An aspartate on a helix of the target, a bacterial HigA-family addiction module antidote protein, places a negative charge at the edge of a largely hydrophobic patch. The binder is a nanobody, varied here in steps, each made on and compared with the best design so far, the incumbent. Every structure and every shift in binding comes from computation, not experiment.

Target: MYSLKRKPTHPGEILKKDFLEPLELTQTALAKELNTTFRTINELMNEKRNISPEMAIKLSRYFGTTVELWLNLQNQYDIHKINAKKSKTLERIKPYCKTHGKAA

Starting nanobody, numbered sequentially along the chain: QVQLQESGGGLVQPGGSLRLSCAASGFTGVFFYESWVRQAPGEGREWVSSIFTRSGATLYADSVKGRFTIARDNVKNTLYLLMDSLKSDDTAVYYCAKTGFSIGSYRLYEYWGQGTQVTVSS

Modelled complex:
Amino acid sequence: MYSLKRKPTHPGEILKKDFLEPLELTQTALAKELNTTFRTINELMNEKRNISPEMAIKLSRYFGTTVELWLNLQNQYDIHKINAKKSKTLERIKPYCKTHGKAA
Amino acid sequence: QVQLQESGGGLVQPGGSLRLSCAASGFTGVFFYESWVRQAPGEGREWVSSIFTRSGATLYADSVKGRFTIARDNVKNTLYLLMDSLKSDDTAVYYCAKTGFSIGSYRLYEYWGQGTQVTVSS
């Protein structure tokens, strides 16, 4: 039986579990290699910082992934988080109705 | 030598279901990222779905969300794609791709299977 993922996985958890742990890379070593600060990497790992486009490029170059991999992970997380808030502003947006009678 | 072998393709009617499998042999490292990619006749390759093998995080193309499920059997090191509510647009050769480190190397390697044909027609 398919088990629904109830909480979206933050990109920092993926970076930790799928990259740093198997490669035995420390946060300090990664920060050095990406030319960034330990605080930046630590905040990402603790889900206190999102992956920026610049960080996505750095990660893609260092690990040999696509840039889109990191951007898609961040987008998936952000969309879920926004939807979970059930914002009234977003819920009031009506679908565009380009022409009447074009249904189906 | 690393080989990926897809299976489970075939001919189905619209609304039907299929389960694709991808088994790996000859790889002595660990795959951490596994994907399904498809190619329709005369088209470029289109990414379908991916899974991170340790965290279990999944990603889906918008065109397949809610209809396809990516999964793996960690014991058999086998990747699956469960396809439901198939449409004619899903007709394509489906490729398995797996990314990992080989033993004795910290370089990423991406391996591809030969593909399995999925045809959705009435």

The aspartate is target Asp18. Binder Arg54 and Ser55 hydrogen-bond to it from CDR2, the second binding loop, while CDR1 and CDR3 meet neighbouring surfaces.

## Step 1: positions 52, 55 and 59

Three swaps fall in CDR2: phenylalanine 52 to leucine, serine 55 to threonine and leucine 59 to tyrosine. The phenylalanine lies among target Ile14, Asp18, Phe19, Leu69 and Leu73, the serine bonds to Asp18, and the leucine meets Leu73 and Gln76. The verdict is that predicted binding is worse. No reliable pose emerges, though leucine may underfill the ring's place.

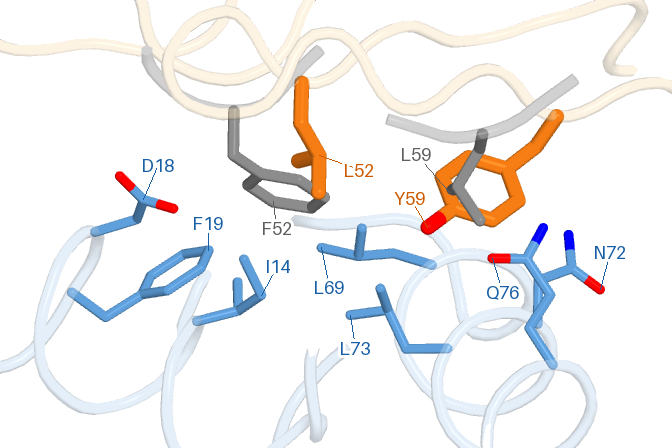
Phenylalanine 52 to leucine and leucine 59 to tyrosine near target Phe19 and Leu73, with old side chains gray, new ones orange and target residues blue. Each close-up shows one of several predicted models, with close polar atoms joined by dashes; some don't hold up in repeat predictions, and the text doesn't count them.

## Step 2: positions 32 and 55

Phenylalanine 32 to tyrosine alters a CDR1 contact with target Phe19, and serine 55 to aspartate replaces a partner of Asp18. Computed affinity is far lower than the incumbent's. The new contacts are uncertain, but two adjacent carboxylates would probably repel.

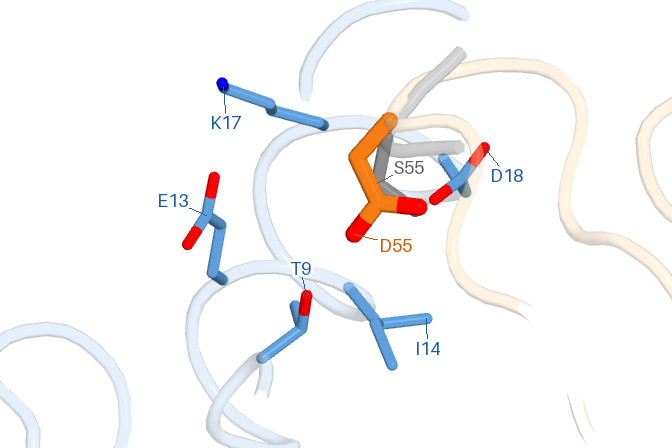
Serine 55 to aspartate near target Lys17 and Asp18, overlaid on the earlier pose.

## Step 3: positions 53 and 55

Threonine 53 to lysine and serine 55 to glutamine change a CDR2 residue that grazes target Asp18 and one that bonds to it. Adding these swaps is expected to make binding much weaker. The variant cannot be placed reliably; glutamine may be too long to reproduce serine's close hydrogen bond.

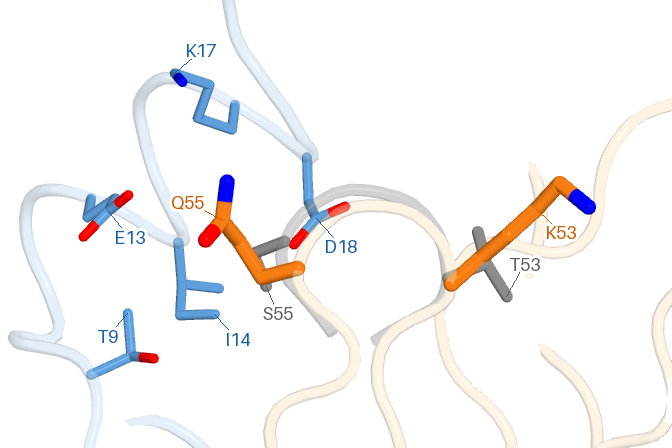
Serine 55 to glutamine and threonine 53 to lysine near target Lys17 and Asp18.

## Step 4: positions 52 and 59

Phenylalanine 52 to arginine changes the ring amid the target's hydrophobic patch, and leucine 59 to isoleucine changes a contact with Leu73 and Gln76. Where both are made, modelled affinity falls steeply. No dependable pose results, but burying a charge among nonpolar side chains is a likely cost.

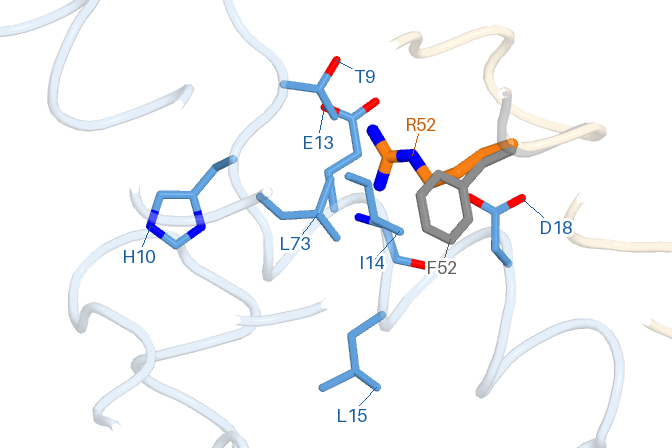
Phenylalanine 52 to arginine near target Ile14, Asp18 and Leu73, overlaid on the earlier pose.

## Step 5: positions 32, 53 and 101

The swaps are phenylalanine 32 to leucine, threonine 53 to valine and, in CDR3, phenylalanine 101 to lysine. The rings rest on target Phe19 and Leu23 respectively, and the threonine grazes Asp18. With these in place, the binder is predicted to outbind the incumbent by a wide margin, and all three are kept.

Binder Leu32 now meets target Pro22, which Lys101 only brushes, and Val53 remains marginal. Binder Arg54 gains a salt bridge to target Glu21, Tyr106 reaches target Phe19, and Leu108 leaves target Gly64. The loops may seat better, though no single swap can be credited.

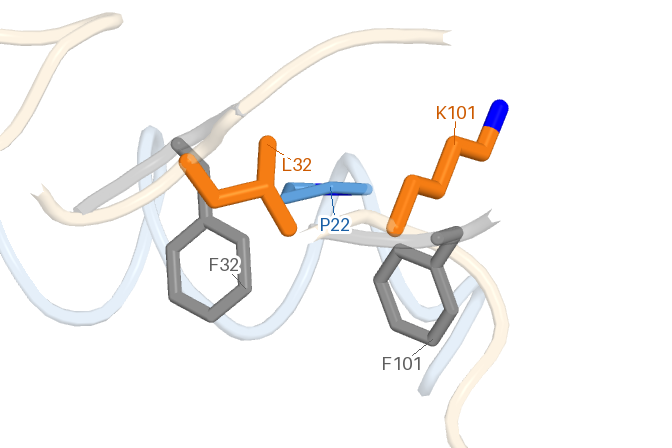
Phenylalanine 101 to lysine and phenylalanine 32 to leucine at target Pro22, with the old binder overlaid on the new pose.

## Step 6: positions 54 and 55

Arginine 54 to histidine and serine 55 to tryptophan replace two partners of target Asp18; the arginine also bonds to Glu21 and the Lys17 backbone. The prediction here is much worse binding. The geometry is unresolved, but histidine probably cannot keep the salt bridge, and tryptophan may crowd the helix.

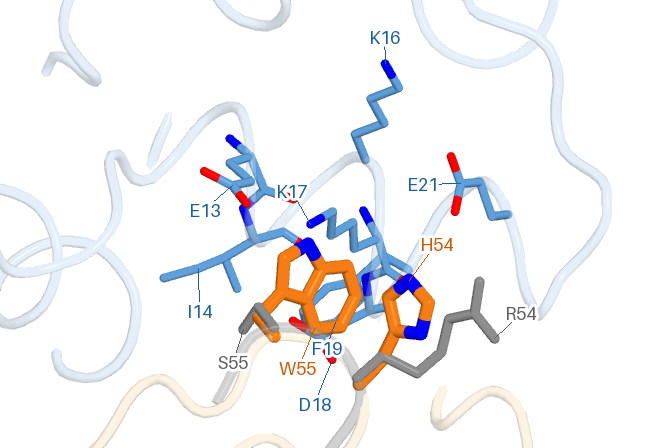
Serine 55 to tryptophan and arginine 54 to histidine near target Lys17, Asp18 and Glu21, overlaid on the earlier pose.

## Step 7: positions 32 and 59

Leucine 32 to phenylalanine restores a ring beside target Pro22, and leucine 59 to tyrosine enlarges a residue touching Leu69, Asn72 and Leu73. Modelled affinity lies far below the incumbent's. With no trustworthy pose, a preference for leucine's smaller shape at either site is only an inference.

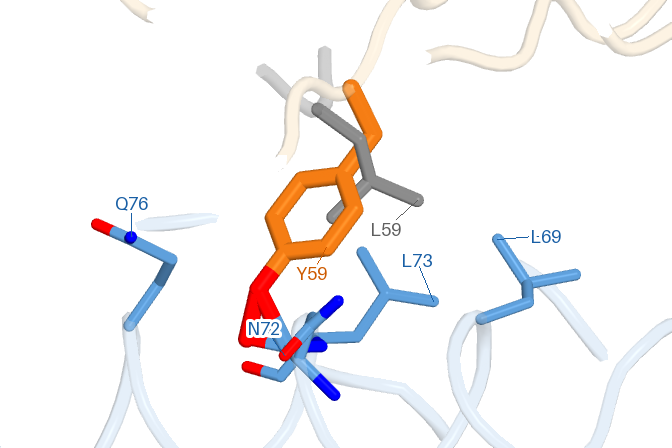
Leucine 59 to tyrosine near target Leu69, Asn72, Leu73 and Gln76.

## Step 8: positions 52 and 57

Phenylalanine 52 to asparagine and alanine 57 to valine change two CDR2 residues touching target Ile14. Together they are predicted to weaken binding greatly. The contacts cannot be assigned, but a small amide is unlikely to replace the ring's broad hydrophobic packing.

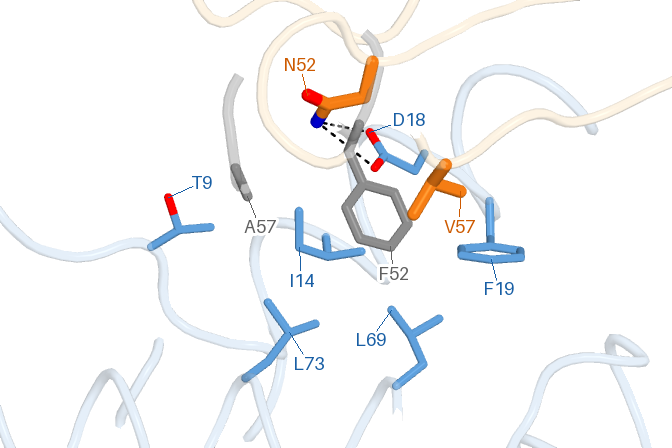
Phenylalanine 52 to asparagine and alanine 57 to valine near target Ile14, Phe19 and Leu73.

## Step 9: positions 32, 105 and 108

Leucine 32 to aspartate joins two CDR3 swaps, serine 105 to glycine and leucine 108 to phenylalanine. The old residues touch target Pro22, Phe63 (lightly) and Thr65, respectively. Where these are made, computed affinity drops sharply. No clear pose is found; a carboxylate may be ill suited beside the proline's nonpolar ring.

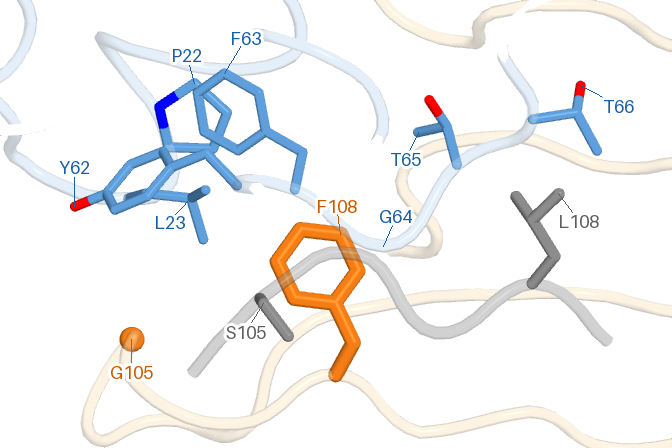
Leucine 108 to phenylalanine and serine 105 to glycine near target Phe63 and Thr65, overlaid on the earlier pose.

## Step 10: positions 33 and 59

Tyrosine 33 to histidine, in CDR1, and leucine 59 to arginine replace two residues resting on target Leu69. With both in place, the binder is expected to fall far short of the incumbent. Its placement is uncertain, but both swaps plausibly remove nonpolar cover from that helix.

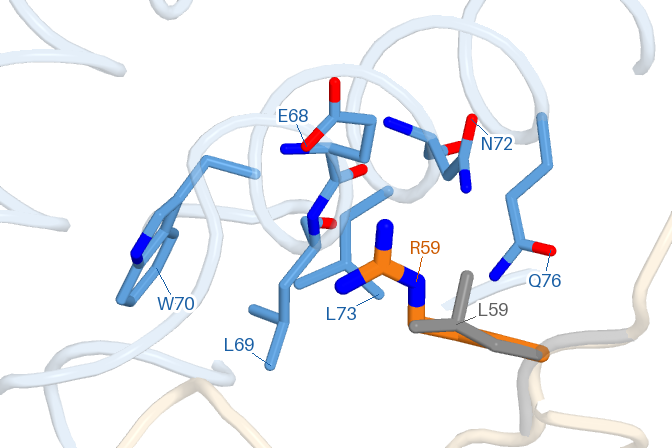
Leucine 59 to arginine near target Leu69, Asn72 and Leu73, overlaid on the earlier pose.

## Step 11: positions 54, 59 and 107

The swaps are arginine 54 to asparagine, leucine 59 to tyrosine and arginine 107 to glutamate. Arg54 spans target Lys17, Asp18, Glu21 and Pro22, Leu59 meets target Leu69, Asn72 and Leu73, and Arg107 in CDR3 has no lasting contact. The upshot is much worse predicted binding.

Asn54 retains only the backbone bond to target Asp18, Tyr59 loses target Leu69, and Glu107 stays unengaged. Binder Ala57 gains target Thr9, while Tyr106 leaves target Phe19. Losing the reach and charge of Arg54 probably contributes.

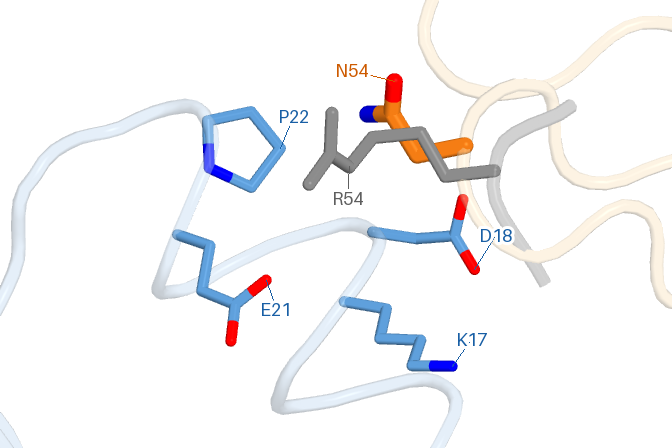
Arginine 54 to asparagine near target Lys17, Asp18, Glu21 and Pro22.

## Step 12: positions 101 and 105

Lysine 101 to tyrosine and serine 105 to asparagine change residues that only skim target Pro22 and Phe63, respectively. Computed affinity is higher, and this variant becomes the incumbent.

Tyr101 lies against target Pro22 and Leu23 and hydrogen-bonds to the proline's backbone, while Asn105 makes no lasting contact. The pose shifts: binder Leu32 trades target Pro22 for Phe19 and Leu23, and binder Tyr33 gains target Phe19 as Tyr106 loses it. Fuller coverage of this nonpolar surface may explain the gain.

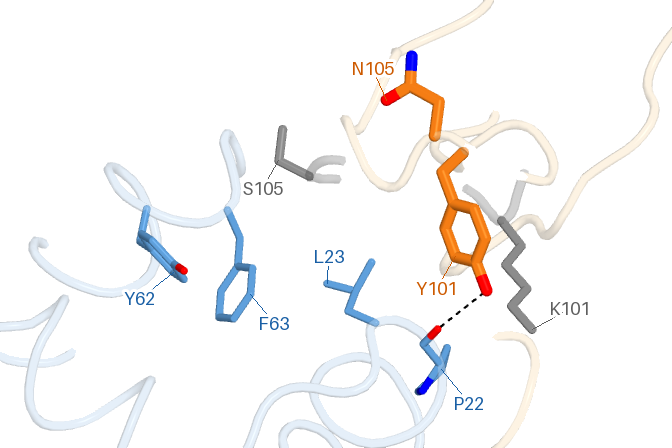
Lysine 101 to tyrosine and serine 105 to asparagine near target Pro22, Leu23 and Phe63.

## Step 13: positions 105, 108 and 109

CDR3 takes asparagine 105 to serine, leucine 108 to isoleucine and tyrosine 109 to glutamate. Only the leucine has a steady contact, with target Leu23. With these in place, the binder is predicted to outbind the incumbent, and all three carry forward.

Ile108 rests on target Phe63, while Ser105 and Glu109 have no steady partner. Binder Leu32 regains target Pro22, Tyr101 loses both its bond and its packing there, and Tyr106 leaves target Leu23. These mixed changes do not clearly explain the improvement.

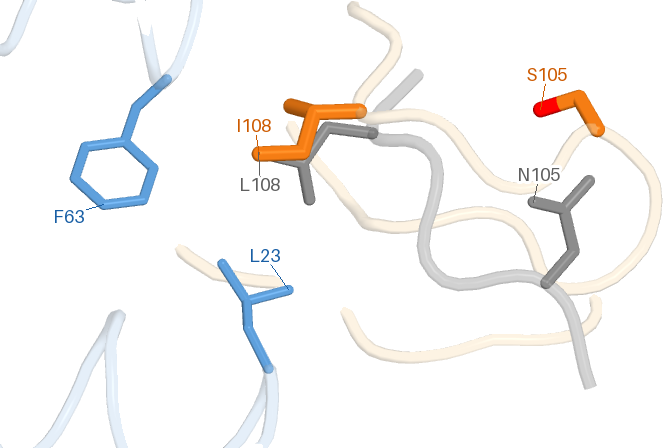
Leucine 108 to isoleucine and asparagine 105 to serine near target Leu23 and Phe63.

## Step 14: positions 59 and 101

Leucine 59 to valine shortens a residue on target Asn72, Leu73 and Gln76, and tyrosine 101 to phenylalanine removes a hydroxyl from the ring on Leu23. Where both are made, predicted affinity plunges. Both keep their partners; binder Trp47 gains target Asn72, and Ser55 loses target Lys17. The contacts do not account for so large a loss.

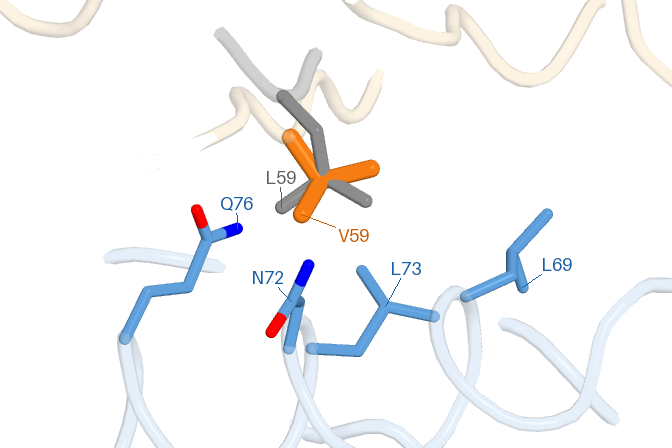
Leucine 59 to valine near target Asn72, Leu73 and Gln76.

## Step 15: positions 32, 54 and 59

Leucine 32 to phenylalanine, arginine 54 to asparagine and leucine 59 to tyrosine come together. The first two old residues touch the target between Lys17 and Leu23, the third between Asn72 and Gln76. Adding the swaps should, by computation, make binding far weaker. No pose is dependable, but the salt bridge to target Glu21 is presumably lost.

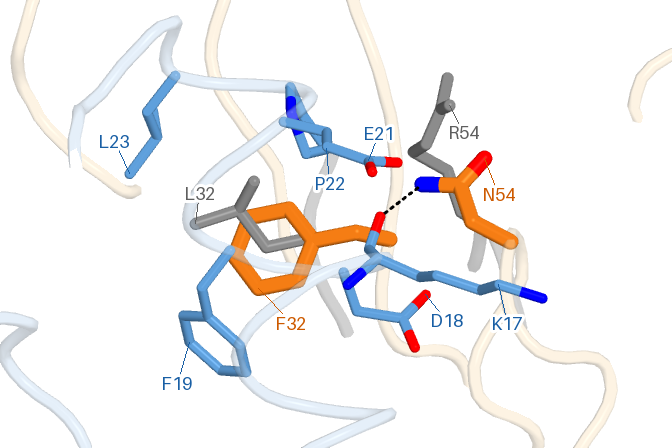
Arginine 54 to asparagine and leucine 32 to phenylalanine near target Asp18, Glu21 and Pro22.

## Step 16: positions 33, 54 and 55

Tyrosine 33 to glutamate replaces a ring on target Phe19, Thr65 and Leu69, while arginine 54 to asparagine and serine 55 to threonine change the partners of Asp18. The modelled result is much worse binding. Glu33 keeps only target Leu69. Asn54 and Thr55 preserve the hydrogen bonds, which suggests that these cannot offset the lost packing and salt bridge.

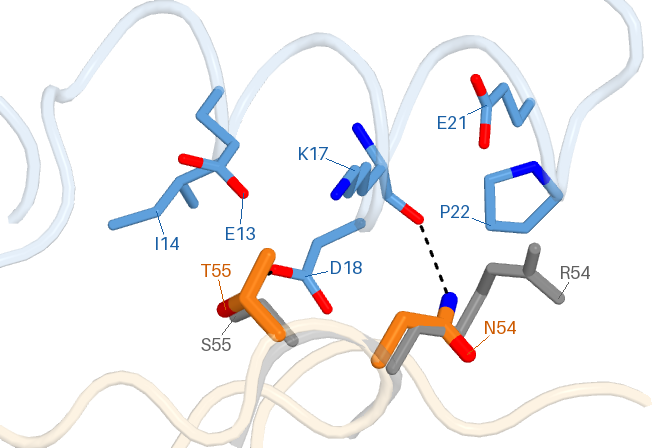
Serine 55 to threonine and arginine 54 to asparagine near target Lys17, Asp18 and Glu21.

## Step 17: positions 52, 53 and 54

Phenylalanine 52 to asparagine, valine 53 to histidine and arginine 54 to glutamine alter consecutive residues around target Asp18, which the valine only grazes. Predicted affinity is far lower than the incumbent's. The pose is undetermined; the swaps likely sacrifice both central packing and charge pairing.

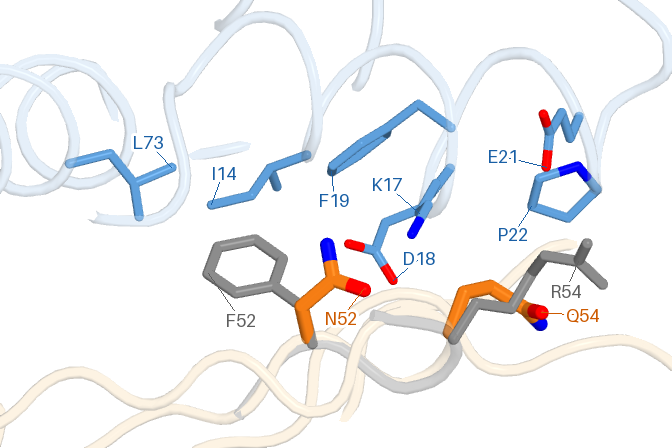
Arginine 54 to glutamine and phenylalanine 52 to asparagine near target Asp18, Phe19 and Glu21, overlaid on the earlier pose.

## Step 18: positions 32 and 54

Leucine 32 to arginine changes a residue on target Phe19, Pro22 and Leu23, and arginine 54 to asparagine replaces the partner of Glu21. The pair is expected to make binding much weaker. Arg32 bonds to the backbone of target Asp18 and keeps Pro22, but loses Phe19 and Leu23. Asn54 holds target Lys17 and Asp18 without reaching Glu21. The added hydrogen bond seems a poor exchange for those losses.

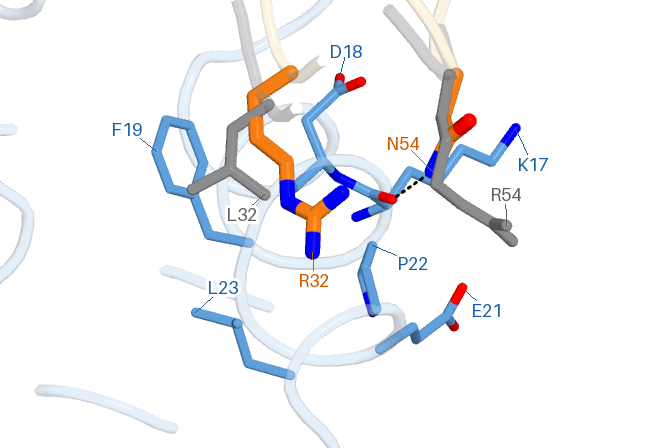
Arginine 54 to asparagine and leucine 32 to arginine near target Asp18, Phe19, Glu21 and Pro22.

## What the target favors

The design from step 13 ranks best, with predicted binding far better than the start's. It differs from the start by Leu32, Val53, Tyr101, Ile108 and Glu109.

Final nanobody: QVQLQESGGGLVQPGGSLRLSCAASGFTGVFLYESWVRQAPGEGREWVSSIFVRSGATLYADSVKGRFTIARDNVKNTLYLLMDSLKSDDTAVYYCAKTGYSIGSYRIEEYWGQGTQVTVSS

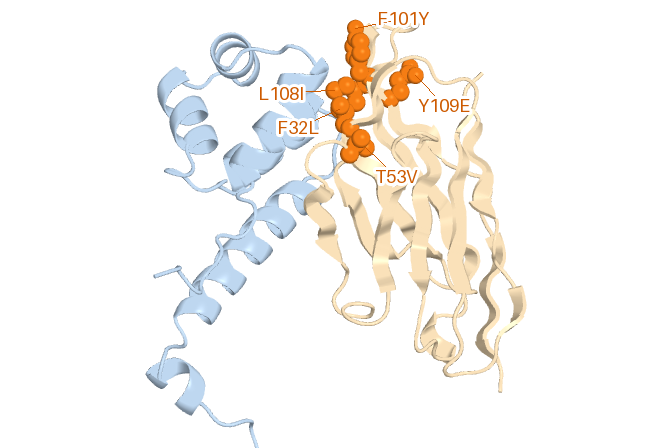
The final complex, with the target pale blue, the binder pale orange and side chains that differ from the start as orange spheres.

CDR2 carries the core of this confidently modelled interface. The predictions favor an aromatic ring at binder position 52, among target Ile14, Phe19, Leu69 and Leu73. They favor a long cation at 54 to reach target Glu21, a small hydroxyl at 55 for target Asp18, and leucine at 59 against target Leu73, beside the backbone bond from binder Thr58 to target Gln76.

Around that core, they favor cover for the target's nonpolar surface: binder Leu32 on Phe19, Pro22 and Leu23, binder Tyr33 on Phe19 and Leu69, binder Tyr101 on Leu23, and binder Ile108 on Phe63. They disfavor polar replacements at 52, charges at 32, 33 or 59, shorter side chains at 54, bulk or negative charge at 55, and tyrosine at 59. Because every step combines swaps, each of these preferences remains an inference.